The target is the 2S seed storage albumin of Tartary buckwheat (Fagopyrum tataricum): RDEGFDLGETQMSSKCTRQVKMMEPELVKCNRYIAMDIMDDKYEEALSRIQGEGCESEEKFLRGCCVAMKEMEDECVCEWMKMMVENQKGRIGETLMRKGIRDLKELPNKCGISEMECHSRGNWYYV

The starting design is an 81-residue minibinder: MITAEELLKKLNLKKFSFIDYFVKEVIEYLIKAEKGEIPKEDEIETIEDALEVIEKGFNKDDKDPKLLHKYLTERLKELNQ

Co-folded model of the target and the binder:
Amino acid sequence: RDEGFDLGETQMSSKCTRQVKMMEPELVKCNRYIAMDIMDDKYEEALSRIQGEGCESEEKFLRGCCVAMKEMEDECVCEWMKMMVENQKGRIGETLMRKGIRDLKELPNKCGISEMECHSRGNWYYV
Amino acid sequence: MITAEELLKKLNLKKFSFIDYFVKEVIEYLIKAEKGEIPKEDEIETIEDALEVIEKGFNKDDKDPKLLHKYLTERLKELNQ
């Protein structure tokens, strides 16, 4: 691999790819939780109108997200978080990006998982 | 004007991202509207809300949000004719 791609930190191992795929239904709830937390009340109103169902609470999305955080190995949670940041890079404003990264870093604590050390191997790409 | 299904194929949405999930849901809503499943007045209000979210949340220089914003604006004009 020498075409100028450096995907080592964002590239997931087959082990972590498997865990992300297995937990995908719960990991998507992390996306919804973060979006609801970093966007204003217009996001929740728009989503509620689009869904047409009783709006799921921010708390319910977090609870589902935490199922994934508890089932996955710390290494694979960290790899997934790196992928989340990379997928959003350049697509949203700097203020929302900073808030989203903050929320990602706090997810383990909000799920009752202490001592997860993603930053011990270096920075998140844009922290 | 292309269909919402054609628009979805043009966008480079990521499953695991903070806000691209919202964009996908907006487009799926528009697909329902194209099938006649959504009252016109509800579609107008929903498009107006979605435009506000996109304007506040997305980088205005990024291709995909810009394309969605233009599409929604044109669709809103047609609905108000």

The site is largely helical. A binder loop sets F16 and F18 among hydrophobic target residues, including L27, I34, W80 and M84. The binder's second and third helices lie against the target helix bearing Y43, A46, R49 and I50, while acidic binder residues gather around R91 in a target loop. All structures and outcomes here are computed, not measured.

## Step 1: V26L

Does the V26L variant bind the target more tightly than the starting design does?

Prediction: Yes, more tightly. On the binder's second helix, valine and leucine both rest against target I50. The longer leucine may fill that hydrophobic contact better, although it finds no new partner and binder F58 loses contact with target I92. This variant becomes the current lead.

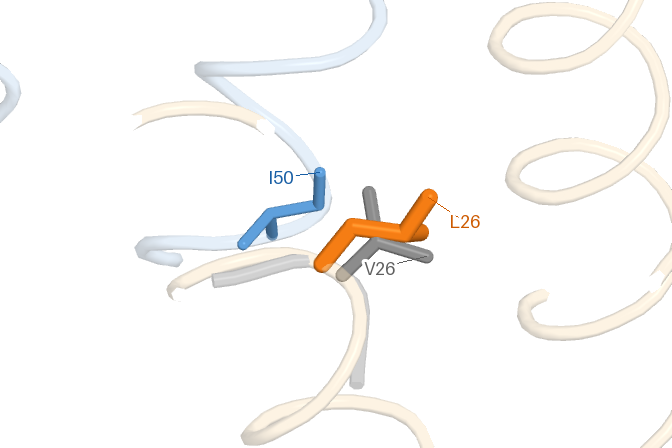
V26L beside target I50, with the old side chain in gray, the new one in orange and target residues in blue. The close-ups each come from a single predicted structure, whose polar contacts are dashed; the text follows the consensus of the predictions, so the two can differ.

## Step 2: L8N

What does L8N do to the binder's affinity for the target?

Prediction: Nothing meaningful; affinity holds steady. In the binder's first helix, leucine only grazes target E3, and asparagine only grazes target G4. Such a marginal contact probably contributes little, whether greasy or polar. The lead keeps L8.

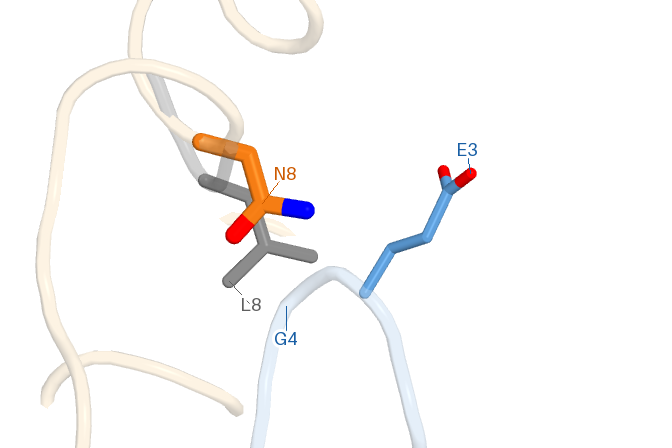
L8N with target E3 and G4.

## Step 3: G57V

If we introduce G57V, should we expect the binder to improve?

Prediction: No, expect no meaningful change. This third-helix position keeps its backbone hydrogen bond to target G93, and valine adds packing against target M39, I92 and L96. Losses elsewhere, including the contact of binder I19 with target I92, may cancel the gain. G57 stays.

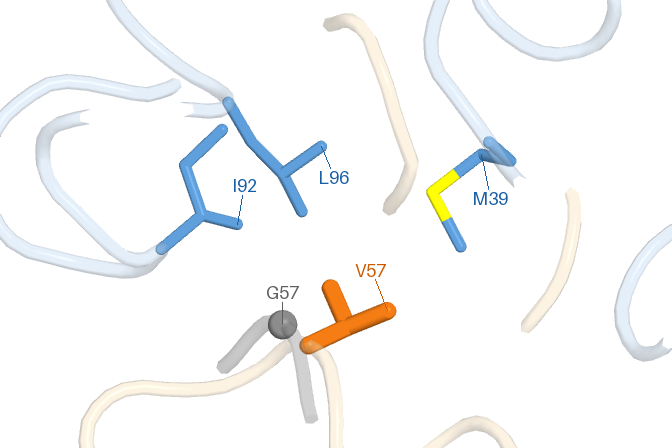
G57V with target M39, I92 and L96.

## Step 4: K15H

How does K15H change affinity for the target?

Prediction: It probably lowers it slightly. Lysine in this binder loop forms a salt bridge with target E24. Histidine, mostly uncharged at neutral pH, offers a hydrogen bond instead and leans on target D2 and F5. The backbone bond to target N31 survives, so the lost charge pair is a likely cause. The lead retains K15.

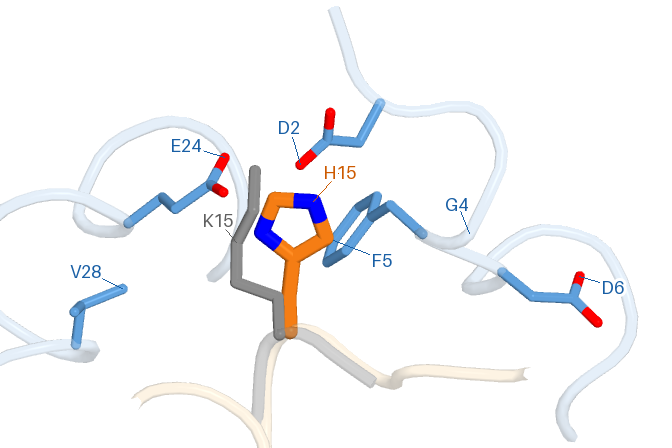
K15H among target residues including D2, F5 and E24.

## Step 5: K24Y

Does the K24Y variant bind more tightly than the current lead does?

Prediction: No, about as tightly. Neither lysine nor tyrosine holds a lasting contact with the target from this spot on the second helix, so the aromatic ring seems to have little to work with. The mutation is set aside.

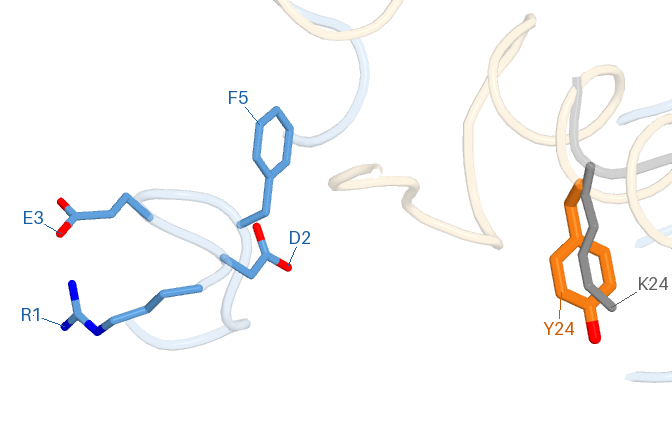
K24Y with target R1, D2, E3 and F5.

## Step 6: D62Q

What does D62Q do to affinity?

Prediction: Nothing of note. In the current lead, this binder loop aspartate merely brushes target G90 and R91, and glutamine brushes G90 alone. Removing a charge so loosely engaged appears to cost little. D62 remains.

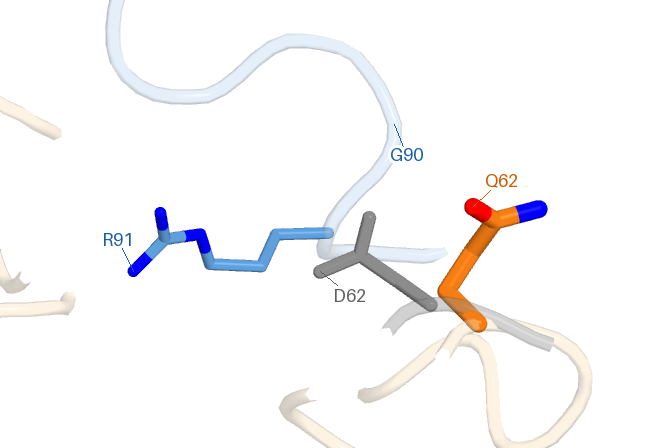
D62Q with target G90 and R91.

## Step 7: I19L

Should we expect I19L to improve the binder?

Prediction: Yes, improvement is expected. In the binder loop before the second helix, isoleucine lies against target I92 and makes a backbone hydrogen bond to target Q88. Leucine keeps both and also reaches target M39, while binder F18 and F58 gain contact with target I92. Branching farther from the backbone may let a side chain of the same size fit this hydrophobic patch better. The current lead is now V26L+I19L.

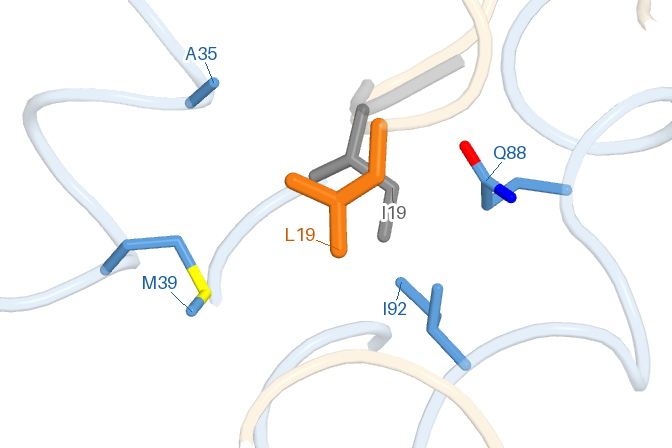
I19L with target A35, M39, Q88 and I92.

## Step 8: D62Q revisited

How does D62Q change affinity now that L19 is in place?

Prediction: It probably leaves it unchanged. This time binder D62 starts with a salt bridge to target R91, which glutamine trades for glancing contact with target G90 and R91. The bridge seems dispensable, perhaps because other acidic binder residues lie near that arginine. The lead again keeps D62.

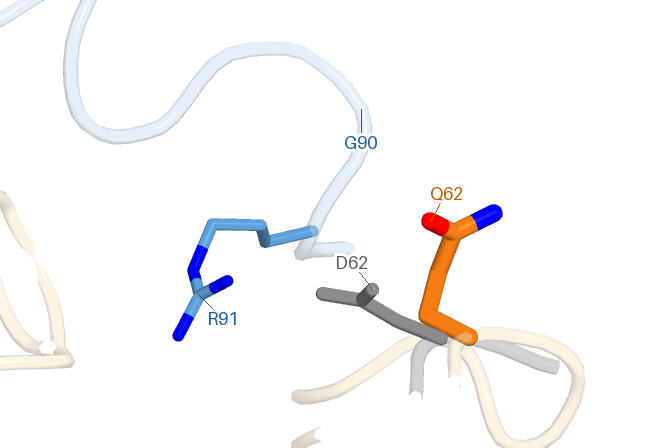
D62Q near target G90 and R91.

## Step 9: E45K

Does the E45K variant hold the target more tightly than the current lead does?

Prediction: No, about equally tightly. Binder E45, on the third helix, forms a salt bridge with target R49. Lysine loses the bridge but still lies along the arginine. That even a charge reversal is tolerated suggests this pair adds little, as is common for salt bridges open to water. The mutation is not kept.

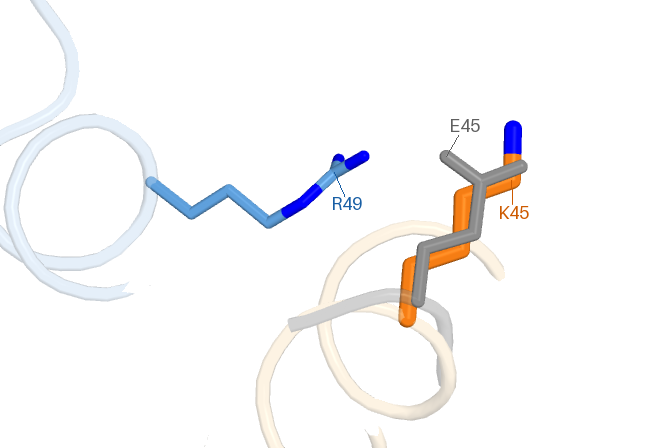
Binder mutation E45K beside target R49.

## Step 10: I27V

What does I27V do to the binder's affinity?

Prediction: Affinity stays about level. Neither side chain at this second-helix position engages the target consistently. Binder F18 and L19 lose their backbone hydrogen bonds to target Q88, but other contacts form, with no evident net effect. I27 stays.

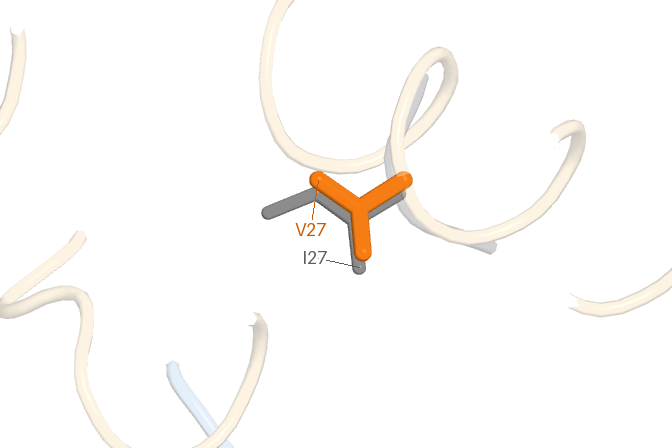
I27V, with no target residue close enough to show.

## Step 11: D49E

If we introduce D49E, should the binder improve?

Prediction: No, expect much the same affinity. On the third helix, glutamate does what aspartate does: it touches target A46, pairs with target R49 and sits near the like charge of target E45. The extra length apparently leaves attraction and repulsion in a similar balance. The lead keeps D49.

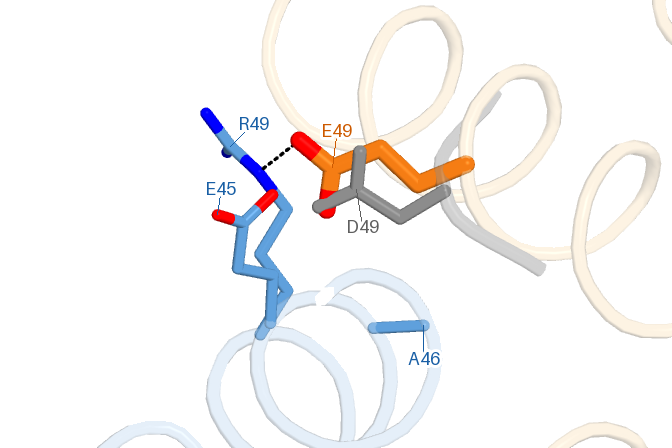
D49E with target E45, A46 and R49.

## Step 12: D64Q

How does D64Q change affinity for the target?

Prediction: It probably makes no real difference. Binder D64, on the fourth helix, has a salt bridge to target R91, whereas glutamine hardly reaches that residue. The bridge from binder D62 goes as well, which suggests that these charge pairs are not the main source of predicted affinity. D64 is retained.

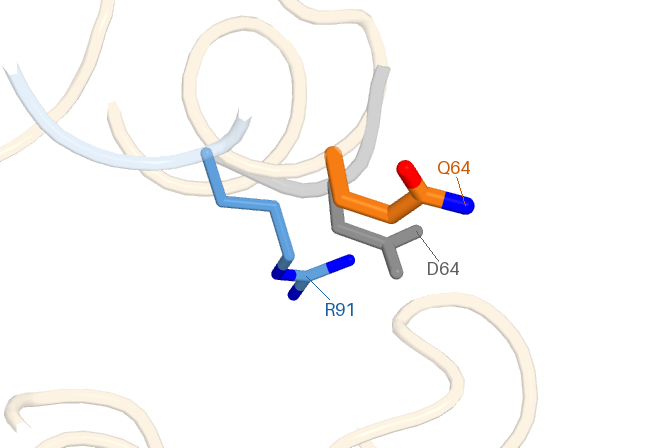
D64Q beside target R91.

## Step 13: D49W

Does the D49W variant bind more tightly than the current lead does?

Prediction: No, just about as tightly. Tryptophan spreads from the third helix across target K42, E45, A46 and R49. It gives up the salt bridge to target R49 but also removes the repulsion from target E45, and the gains and losses may offset each other. D49 stays in the lead.

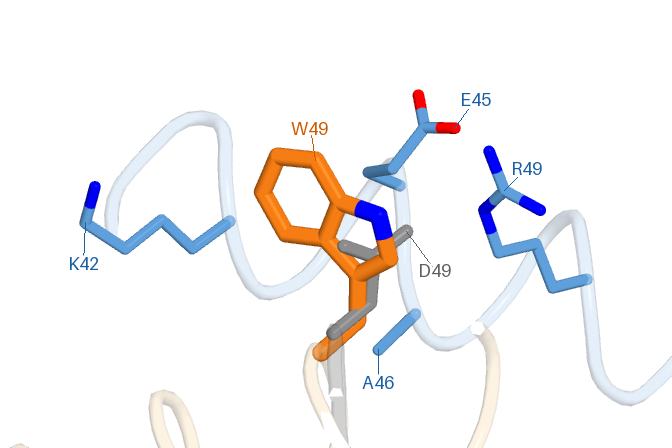
D49W with target K42, E45, A46 and R49.

## Step 14: T46Q

What does T46Q do to the binder's affinity for the target?

Prediction: It lowers it. Threonine on the third helix sits against target R49. Glutamine adds hydrogen bonds to that arginine and to the backbone of target A46, yet binder L26 loses target I50 and binder D49 loses target A46. The longer polar side chain may disturb the fit between the helices by more than its new bonds repay. The lead keeps T46.

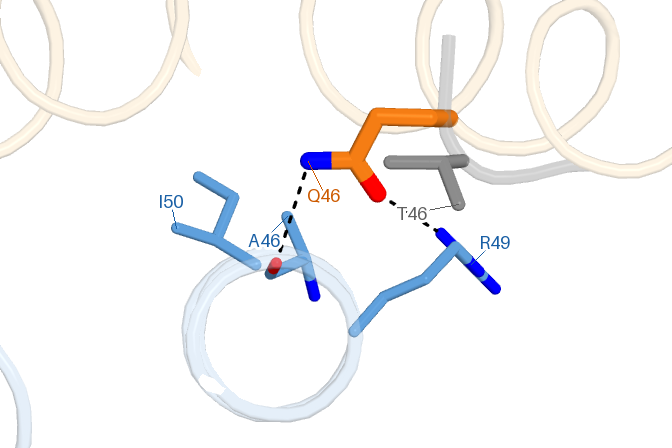
T46Q with target A46, R49 and I50.

## Step 15: N59E

Should we expect a better binder from N59E?

Prediction: No, expect little change. This binder loop residue bonds to target R91 backbone to backbone, which either side chain allows. Glutamate adds packing on target R91 and I92 but forms no salt bridge, and the added contact seems to count for little. N59 remains.

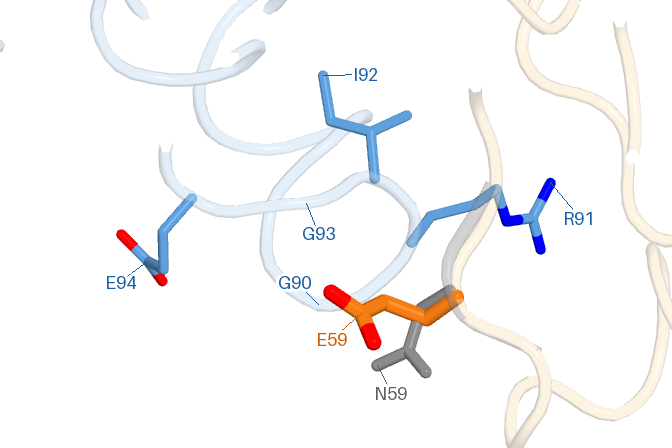
N59E with target G90, R91, I92, G93 and E94.

## Step 16: E43A

How does E43A change affinity for the target?

Prediction: It probably raises it. Neither glutamate nor alanine at this third-helix position has a persistent target partner. Elsewhere, binder K15 and F16 exchange backbone hydrogen-bond partners, target N31 and N87, but the contacts do not explain the gain. Alanine favors helices and might steady the binder's fold, though that is conjecture. E43A joins the current lead.

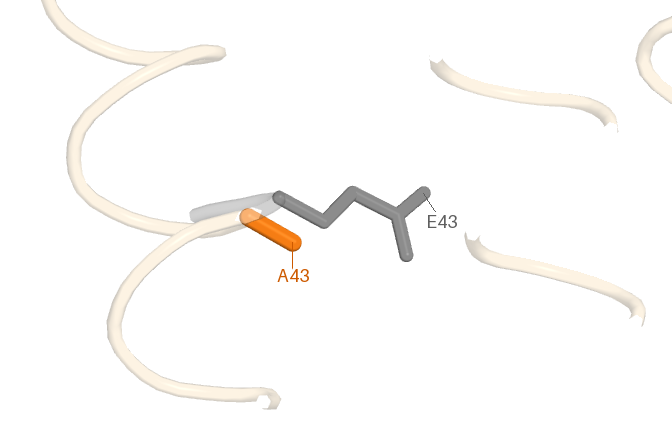
E43A, with no target residue near enough to draw.

## The resulting design

The best design, V26L+I19L+E43A, is predicted to bind far better than the starting one, and its interface is modelled with confidence.

Its sequence is: MITAEELLKKLNLKKFSFLDYFVKELIEYLIKAEKGEIPKEDAIETIEDALEVIEKGFNKDDKDPKLLHKYLTERLKELNQ

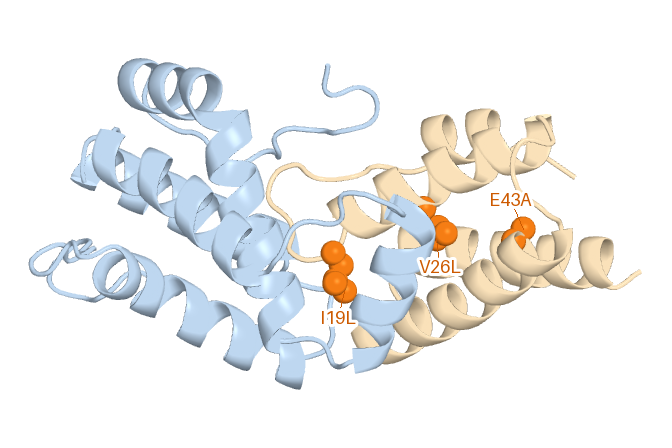
The whole final complex, with the target in pale blue, the binder in pale orange and the side chains changed by V26L+I19L+E43A as orange spheres.

## What this target wants

The predictions favor an interface built on hydrophobic contact. Binder F16 sits among target V20, L27, W80, M83 and M84, binder F18 against target I34, I38, M84 and I92, and binder F22 against target Y43, A46, L47 and I50. These aromatics are never mutated, so their importance is inferred from contacts alone. Beside them, leucine is favored over isoleucine at binder position 19, facing target M39 and I92, and over valine at position 26, facing target I50.

Charge matters selectively in the models. Lysine at binder position 15, paired with target E24, is slightly preferred to histidine. By contrast, binder positions 45, 49, 62 and 64 can each give up a salt bridge to target R49 or R91 at little predicted cost. Off the interface, alanine is favored over glutamate at binder position 43.

The predictions argue against replacing the compact threonine at binder position 46 with glutamine, and against adding contacts for their own sake, since extra packing from binder V57, W49 or E59 brings no gain. They favor side chains that fit the hydrophobic patches while preserving the main packing around them.